# Side-chain changes in a minibinder against a Shewanella target

An arginine in a target loop, surrounded by binder side chains and backbone, was the most distinctive residue of this site. The target was the NADH:ubiquinone oxidoreductase intermediate-associated protein 30 domain-containing protein from Shewanella, or possibly one domain of it. All structures and binding outcomes described here were computed, and none was measured.

Target sequence: MSHPGHWQIINDGVMGGRSQSQLSEVVGEGQPHKLRFSGKVSLENNGGFASVSRTLNQEEQHLVQQGSPNRINLSALGDGKRYQLRLKVLKQGQLVGYKANFATQTAKEQHWSFAPEDFIETFRGSDYPDRPHPDFTQLVAVGLLIGEGQAGEFELQLNHLGFQ

Starting 74-residue minibinder: MSLRERFSERRLREYLRSTVRMLEAPNGEEALQNILGGNPEMKRQFAEVLGISASEFERLEFEELVRRLAEAAA

Predicted structure:
Amino acid sequence: MSHPGHWQIINDGVMGGRSQSQLSEVVGEGQPHKLRFSGKVSLENNGGFASVSRTLNQEEQHLVQQGSPNRINLSALGDGKRYQLRLKVLKQGQLVGYKANFATQTAKEQHWSFAPEDFIETFRGSDYPDRPHPDFTQLVAVGLLIGEGQAGEFELQLNHLGFQ
Amino acid sequence: MSLRERFSERRLREYLRSTVRMLEAPNGEEALQNILGGNPEMKRQFAEVLGISASEFERLEFEELVRRLAEAAA
């Protein structure tokens, strides 16, 4: 799992919204780094979402190209809220966005294994379920988003995000 | 409810200026994708500010979209 300093926080605050989020490292003695996506979603001032995203570095992109993964594995300790795993994939010289939803249970570590078929293409708020699924070998970026009117405190601890 | 119904003229301009600054940043197109993915009603609201349909808004090239929002914020 990548270091928190490579993630970019994108919240509705830049448009006058009041949502806050942060991604922080949870460091344990003798344990891999764990990342925490947390904050508060506010519906005030036309807001209502929080997100983080990360561009894969060259080594990571090389690994997905060579490994030809057909699964993205995610382990997280959730809070009962619903999140989206977001992808950006290079397709014919253009970056194409995809999303897959996952629902969490409060204080429970859960595991998801996403196939390409679990993602739908999305662009500027529109979903295109009939378009081709993502080619994981061309993955450029990953992200997490919470929205859909889920106001209040949220916390998602990412224990693993990898390719198989 | 439209942005013009939610905000005074002064607050609407402030809101649009803040949005334009975010869109002009190097990651602006990704930010727009996340904004509209997190709150799909915003596409309709921005389209209304620009006087176009939601489908016309989706078809605008990113640079043109930013330019027109900046004009609306001026």

Binder helices 2, 3 and 4 converged on that arginine, target R124. Helix 2 also crossed the target's strands, while helices 1 and 3 met target M15 and N46, respectively. Each variant was made from the best binder so far, called the incumbent, and compared with it.

## Helix 2 and the adjoining loop

The first variant, L32F, enlarged a helix 2 leucine that rested against target R124. Following this change, the target was predicted to be bound less well than by the starting design. The phenylalanine lay against target M15 instead, and binder Y15 lost its contact there, suggesting that the ring disturbed its neighbours' packing.

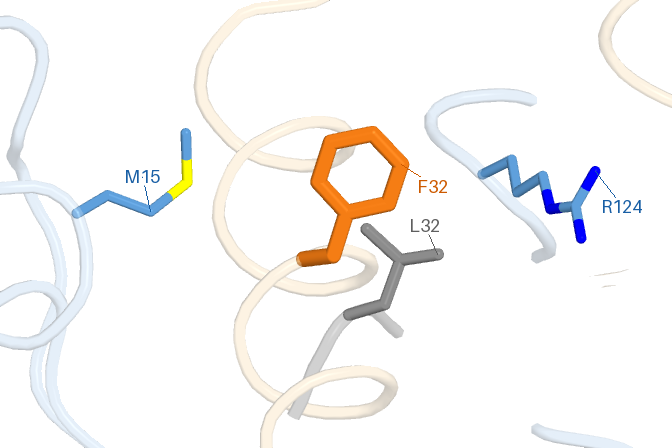
Binder change L32F beside target M15 and R124, with the old side chain gray, the new one orange and target residues blue. Each close-up shows one of several predicted models, with close polar atoms joined by dashes; the text goes by what most predictions agree on, which may be fewer bonds.

N34E put an acid in place of a helix 2 asparagine that hydrogen-bonded to target S51. The binder showed roughly the same predicted affinity as the incumbent, and the change was not kept. The glutamate touched target I10 and formed a salt bridge with target K88, gains that may only have offset the lost hydrogen bond.

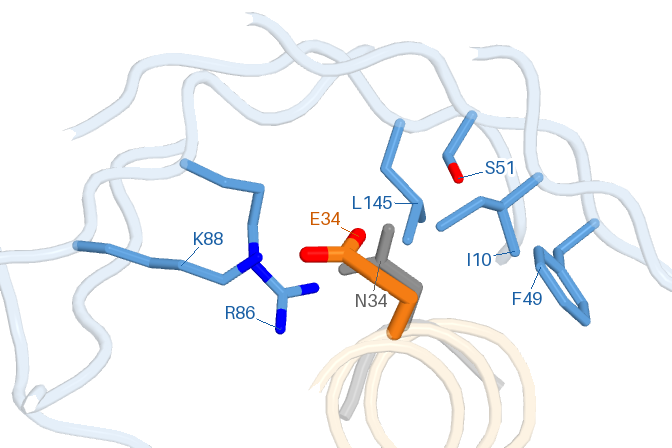
Binder change N34E with target I10, S51, R86 and K88.

N27F replaced a loop asparagine that hydrogen-bonded to target Q8. The computed verdict was detrimental. The phenylalanine still lay against that glutamine, but nonpolar contact was probably a poor substitute for a hydrogen bond to its amide.

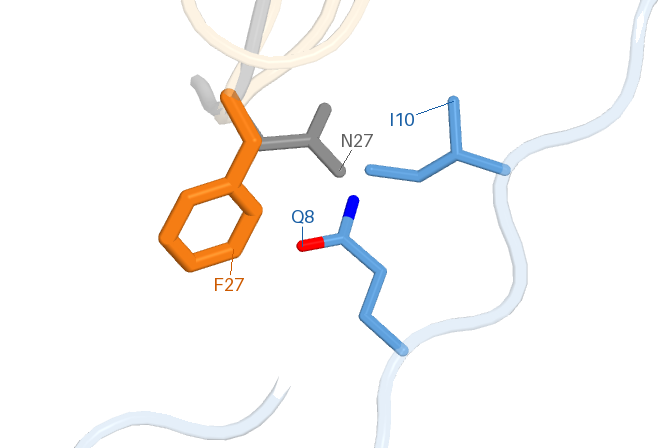
Binder change N27F with target Q8 and I10.

## The target's arginine loop and neighbouring strands

K43F exchanged a helix 3 lysine that hydrogen-bonded to target S126 and the backbone of target R124. Following the change, the target was predicted to be bound far more weakly than by the incumbent. No reliable binding pose emerged, plausibly because a phenyl ring cannot donate the hydrogen bonds that lysine supplied.

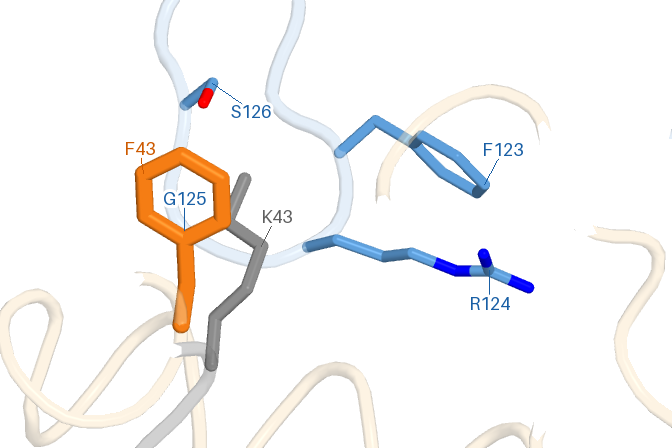
Binder change K43F with target F123, R124, G125 and S126.

Q33A, N34R and G37L were made together in helix 2. Binder Q33 had touched target F123 and bonded to the backbone of target T122 and R124, binder N34 had bonded to target S51, and binder G37 had grazed the surface around target R86. The variant showed a large loss in predicted affinity and could not be placed with confidence. Lost hydrogen bonds, crowding or repulsion between arginines could each have contributed.

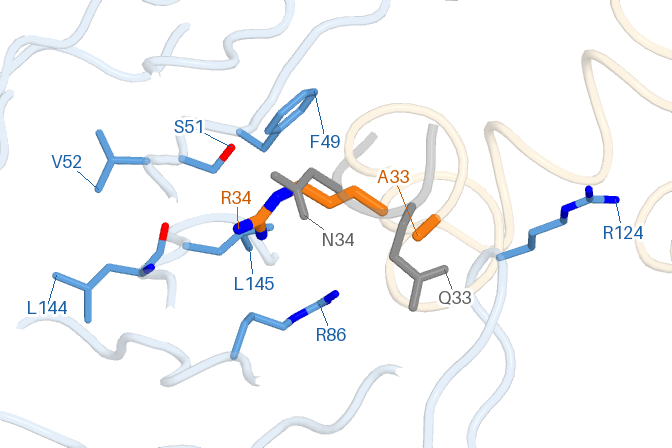
Binder changes N34R and Q33A, laid onto the earlier design's pose, with target F49, S51, R86 and R124.

K43R kept the positive charge of the lysine that bonded to target R124 and S126. The predicted effect was detrimental. Arginine retained the bond to target S126 but lost the one to the target backbone. Together with K43F, this suggested that the loop needed lysine's particular reach and geometry, and that charge alone was insufficient.

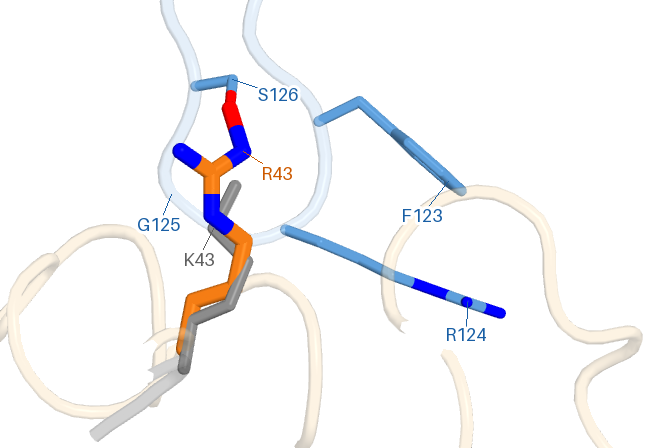
Binder change K43R with target R124, G125 and S126.

E58Q neutralized a helix 4 glutamate that lay against target F123, hydrogen-bonded to target S126 and Y128, and bonded through its backbone to target R124. Following this change, the target was predicted to be bound better, and the variant became the incumbent. Glutamine kept the bonds to target S126 and Y128 and added one to the backbone of target F123, while binder F57 settled against target R124. An amide can donate hydrogen bonds as well as accept them, which probably suited this loop better than a carboxylate.

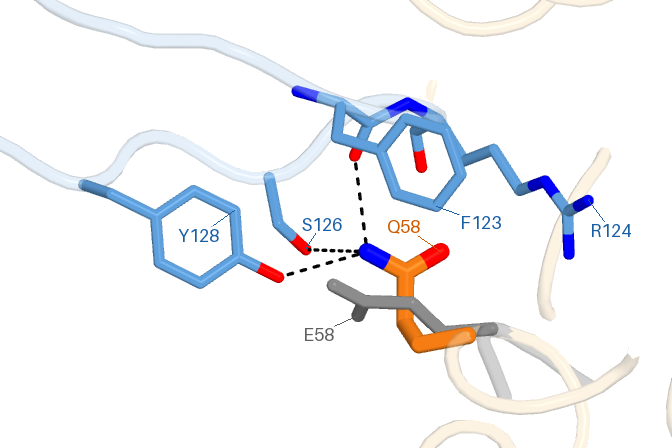
Binder change E58Q with target F123, R124, S126 and Y128.

G37E came with A54V. The helix 2 glycine had only brushed target Q84, R86, G125 and L145, and the helix 4 alanine had no persistent target contact. The binder showed a gain in predicted affinity, and both changes were carried forward. Binder E37 hydrogen-bonded to target Q84 and formed salt bridges with target R86 and K99, whereas V54 still made no lasting contact. Charge pairing was the likelier cause, although this variant did not separate the changes.

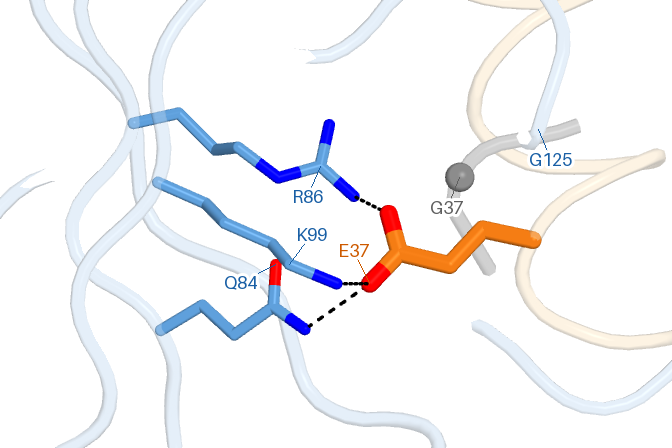
Binder change G37E with target Q84, R86, K99 and G125.

The next variant combined A25E, N34E and M42L. Binder A25, in a loop, had no stable target contact, N34 by now touched target F49 and L145 and bonded to target S51 and R86, and M42 in helix 3 rested on target N46. The computed verdict was beneficial, and all three changes entered the incumbent. Binder E34 touched target I10 and paired with target R86 and K88, binder L42 met target M15, and binder E25 remained unengaged. Since N34E alone had earlier made little difference, the gain may have reflected its new surroundings or the accompanying changes.

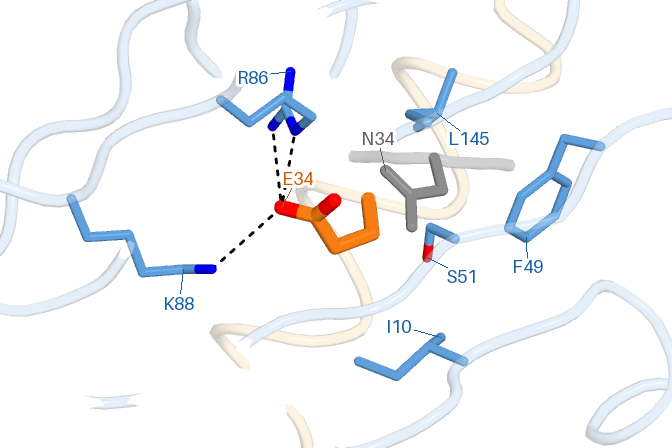
Binder change N34E with target I10, F49, S51, R86 and K88.

## The target's asparagine loop and methionine patch

Y15L, L36V and E61I altered a helix 1 tyrosine that touched target M15 and hydrogen-bonded to target N46, a helix 2 leucine lying against target R124, and a loop glutamate at the fringe of that arginine. Following these changes, the target was predicted to be bound far less well than by the incumbent. No dependable pose was obtained. Shortening the tyrosine and leucine may have loosened separate parts of the interface at once.

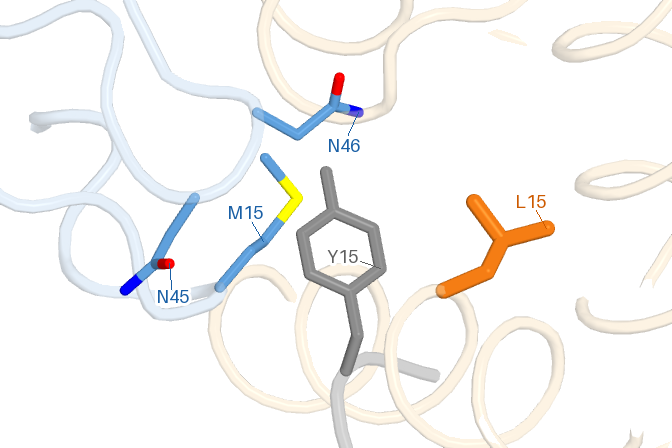
Binder change Y15L, laid onto the earlier design's pose, with target M15, N45 and N46.

Q45K and F62R replaced a helix 3 glutamine bonded to target N46 and a helix 5 phenylalanine that scarcely reached target R124. The binder showed a large loss in predicted affinity. The new residues made much the same contacts as the old, but binder R6 and F7 lost their packing on the target's N45–N46 loop. Contacts at the changed positions did not explain the result; the phenylalanine may have supported the binder's own fold.

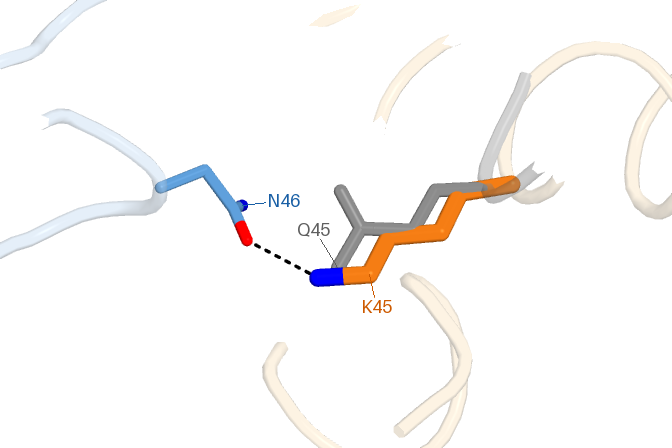
Binder change Q45K with target N46.

## The target's basic patch and its borders

E34Q removed the charge from the binder glutamate paired with target R86 and K88. The change was predicted to be detrimental. Glutamine still touched target I10 and R86 and hydrogen-bonded to the latter, but the salt bridges were gone. Because the side chains are nearly the same size, the comparison suggested that negative charge was useful here in this incumbent.

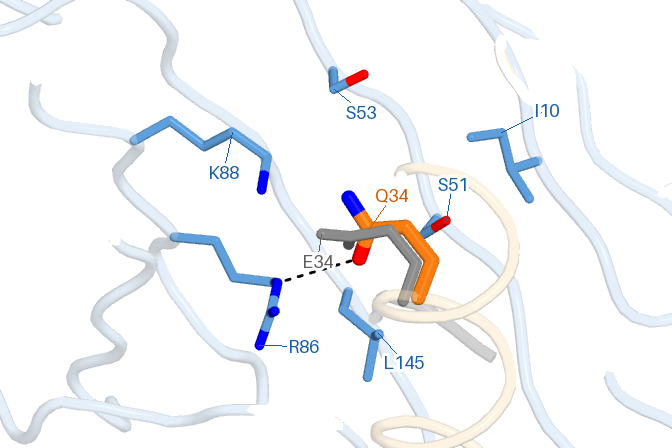
Binder change E34Q with target I10, R86 and K88.

M22D, Q33E and E37D affected a helix 1 methionine lying on target V14 and M15, the glutamine beside target F123 and R124, and the glutamate paired with target R86 and K99. Following these changes, the target was predicted to be bound far more weakly. Binder D22 lost target M15, binder E33 kept the glutamine's contacts, and binder D37 preserved the salt bridges but not the packing. An acid against a hydrophobic patch and a shorter reach at position 37 were both plausible costs.

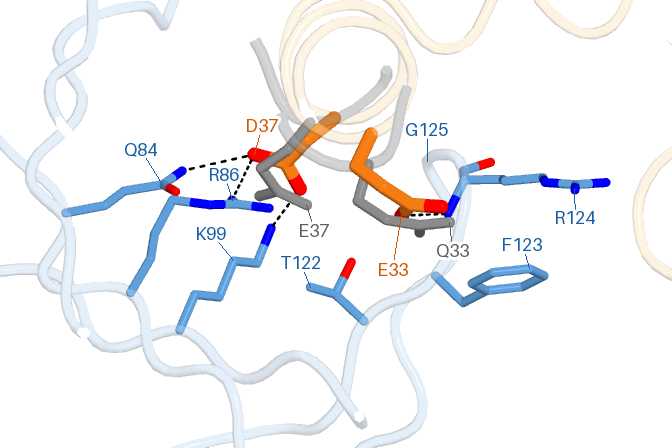
Binder changes E37D and Q33E with target Q84, R86, K99, F123 and R124.

G38T added a branched side chain to a helix 2 glycine that lightly touched target G48, F49, L145, G147 and E148. The binder's predicted affinity fell far below the incumbent's. Threonine made only glancing contacts, and binder R6 and F7 no longer packed against the target's asparagine loop. There may have been too little room for threonine, or the binder backbone may have needed a conformation that favors glycine.

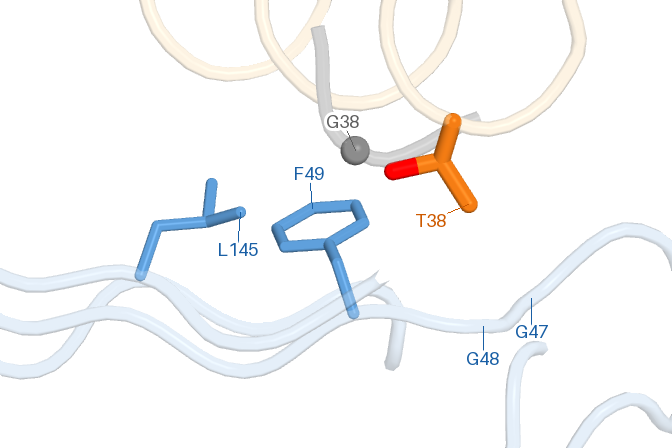
Binder change G38T with target G47, G48, F49 and L145.

S18V and F57D replaced a helix 1 serine touching target M15 and a helix 4 phenylalanine that held target R124 through packing and a backbone hydrogen bond. The computed verdict was strongly detrimental, with no trustworthy pose. Although aspartate can pair with arginine, it may have been unable to replace the ring's packing. Crowding by the valine was also possible.

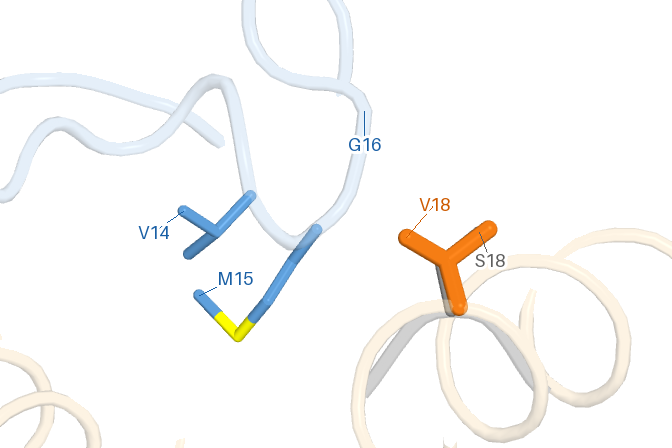
Binder change S18V, laid onto the earlier design's pose, with target V14, M15 and G16.

E37N shortened and neutralized the glutamate that engaged target Q84, R86, K99 and L145 while lying near the like charge of target D127. Following this change, the target was predicted to be bound less well than by the incumbent. Asparagine touched target R86 and bonded to the backbone of target G125, without salt bridges. This isolated change supported a contribution from the glutamate, whose charge and reach apparently outweighed any nearby repulsion.

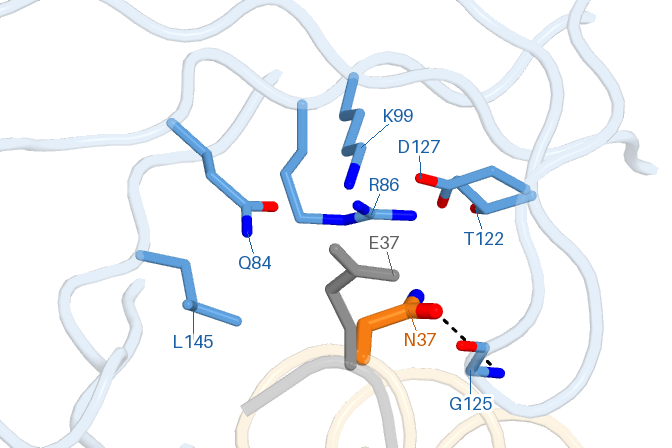
Binder change E37N with target Q84, R86, K99, G125 and D127.

Y15Q, E37M and Q45E altered the same glutamate along with the binder tyrosine and glutamine that hydrogen-bonded to target N46. The binder showed a large loss in predicted affinity. Methionine covered much the same surface as glutamate without its polar bonds, binder Q15 bonded instead to the backbone of target N45, and binder E45 hardly reached target N46. Packing alone may have been insufficient at position 37, but the other changes confounded that reading.

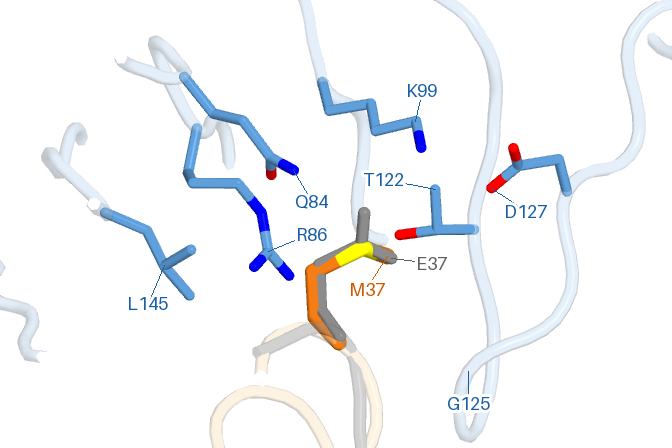
Binder change E37M with target Q84, R86, K99, T122 and L145.

## The rim of the target's arginine loop

E37A and Q58E truncated the glutamate paired with target R86 and K99 and reverted the glutamine bonded to target F123, S126 and Y128. The pair was predicted to be strongly detrimental. Alanine only skimmed the basic patch, and binder E58 lacked the bond to the target F123 backbone. Both losses probably mattered, given the earlier single changes at these positions.

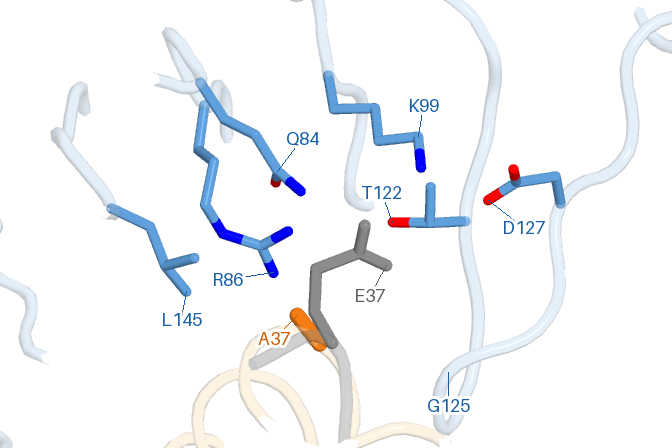
Binder change E37A with target Q84, R86, K99 and L145.

L36Y, R44Q and L60I changed the leucine resting on target R124, a helix 3 arginine without lasting target contact, and a loop leucine whose backbone bonded to target R124. Following these changes, the target was predicted to be bound far less well than by the incumbent. Binder Y36 touched target R124 and G125, I60 kept the backbone bond, and Q44 stayed unengaged. These local contacts did not explain the loss, although binder F7 and Y15 lost contacts with the target's asparagine loop, perhaps reflecting a shifted fit.

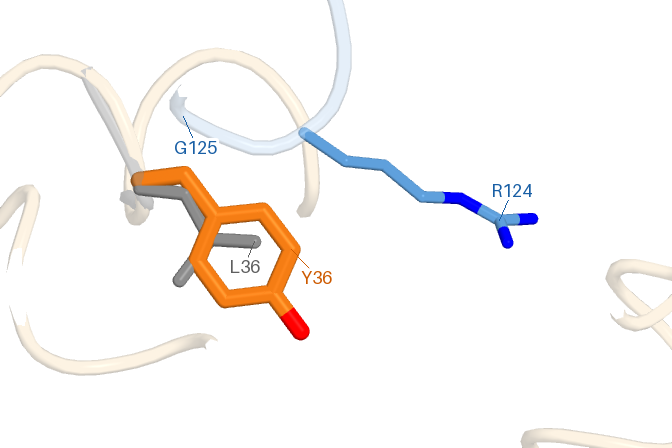
Binder change L36Y with target R124 and G125.

## The whole interface

The best design was the ninth variant, which carried A25E, N34E, G37E, M42L, A54V and E58Q. It was predicted to bind far better than the starting design, and its interface was modelled with confidence.

Final sequence: MSLRERFSERRLREYLRSTVRMLEEPNGEEALQEILEGNPELKRQFAEVLGISVSEFQRLEFEELVRRLAEAAA

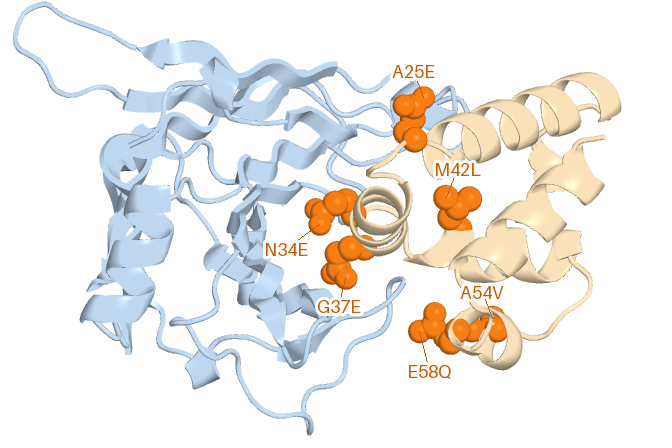
The final complex, with the target pale blue, the binder pale orange and side chains that differ from the start shown as orange spheres.

Against the target's basic patch of R86, K88 and K99, the predictions favored glutamates at binder positions 34 and 37, combining negative charge with enough length to pack. At the target's R124 loop they favored well-placed hydrogen-bond donors, specifically lysine at binder position 43 and glutamine at 58. Single changes also supported retaining binder N27, L32 and G38.

Evidence elsewhere came from combined changes and was less specific. The favored design held target R124 with binder Q33, L36 and F57, covered target M15 with binder Y15, S18, M22 and L42, and offered target N46 hydrogen bonds from binder Y15 and Q45. The predictions argued against phenylalanine at binder positions 27, 32 and 43, arginine at 43, added bulk at 38, and neutral replacements for the glutamates facing the basic patch.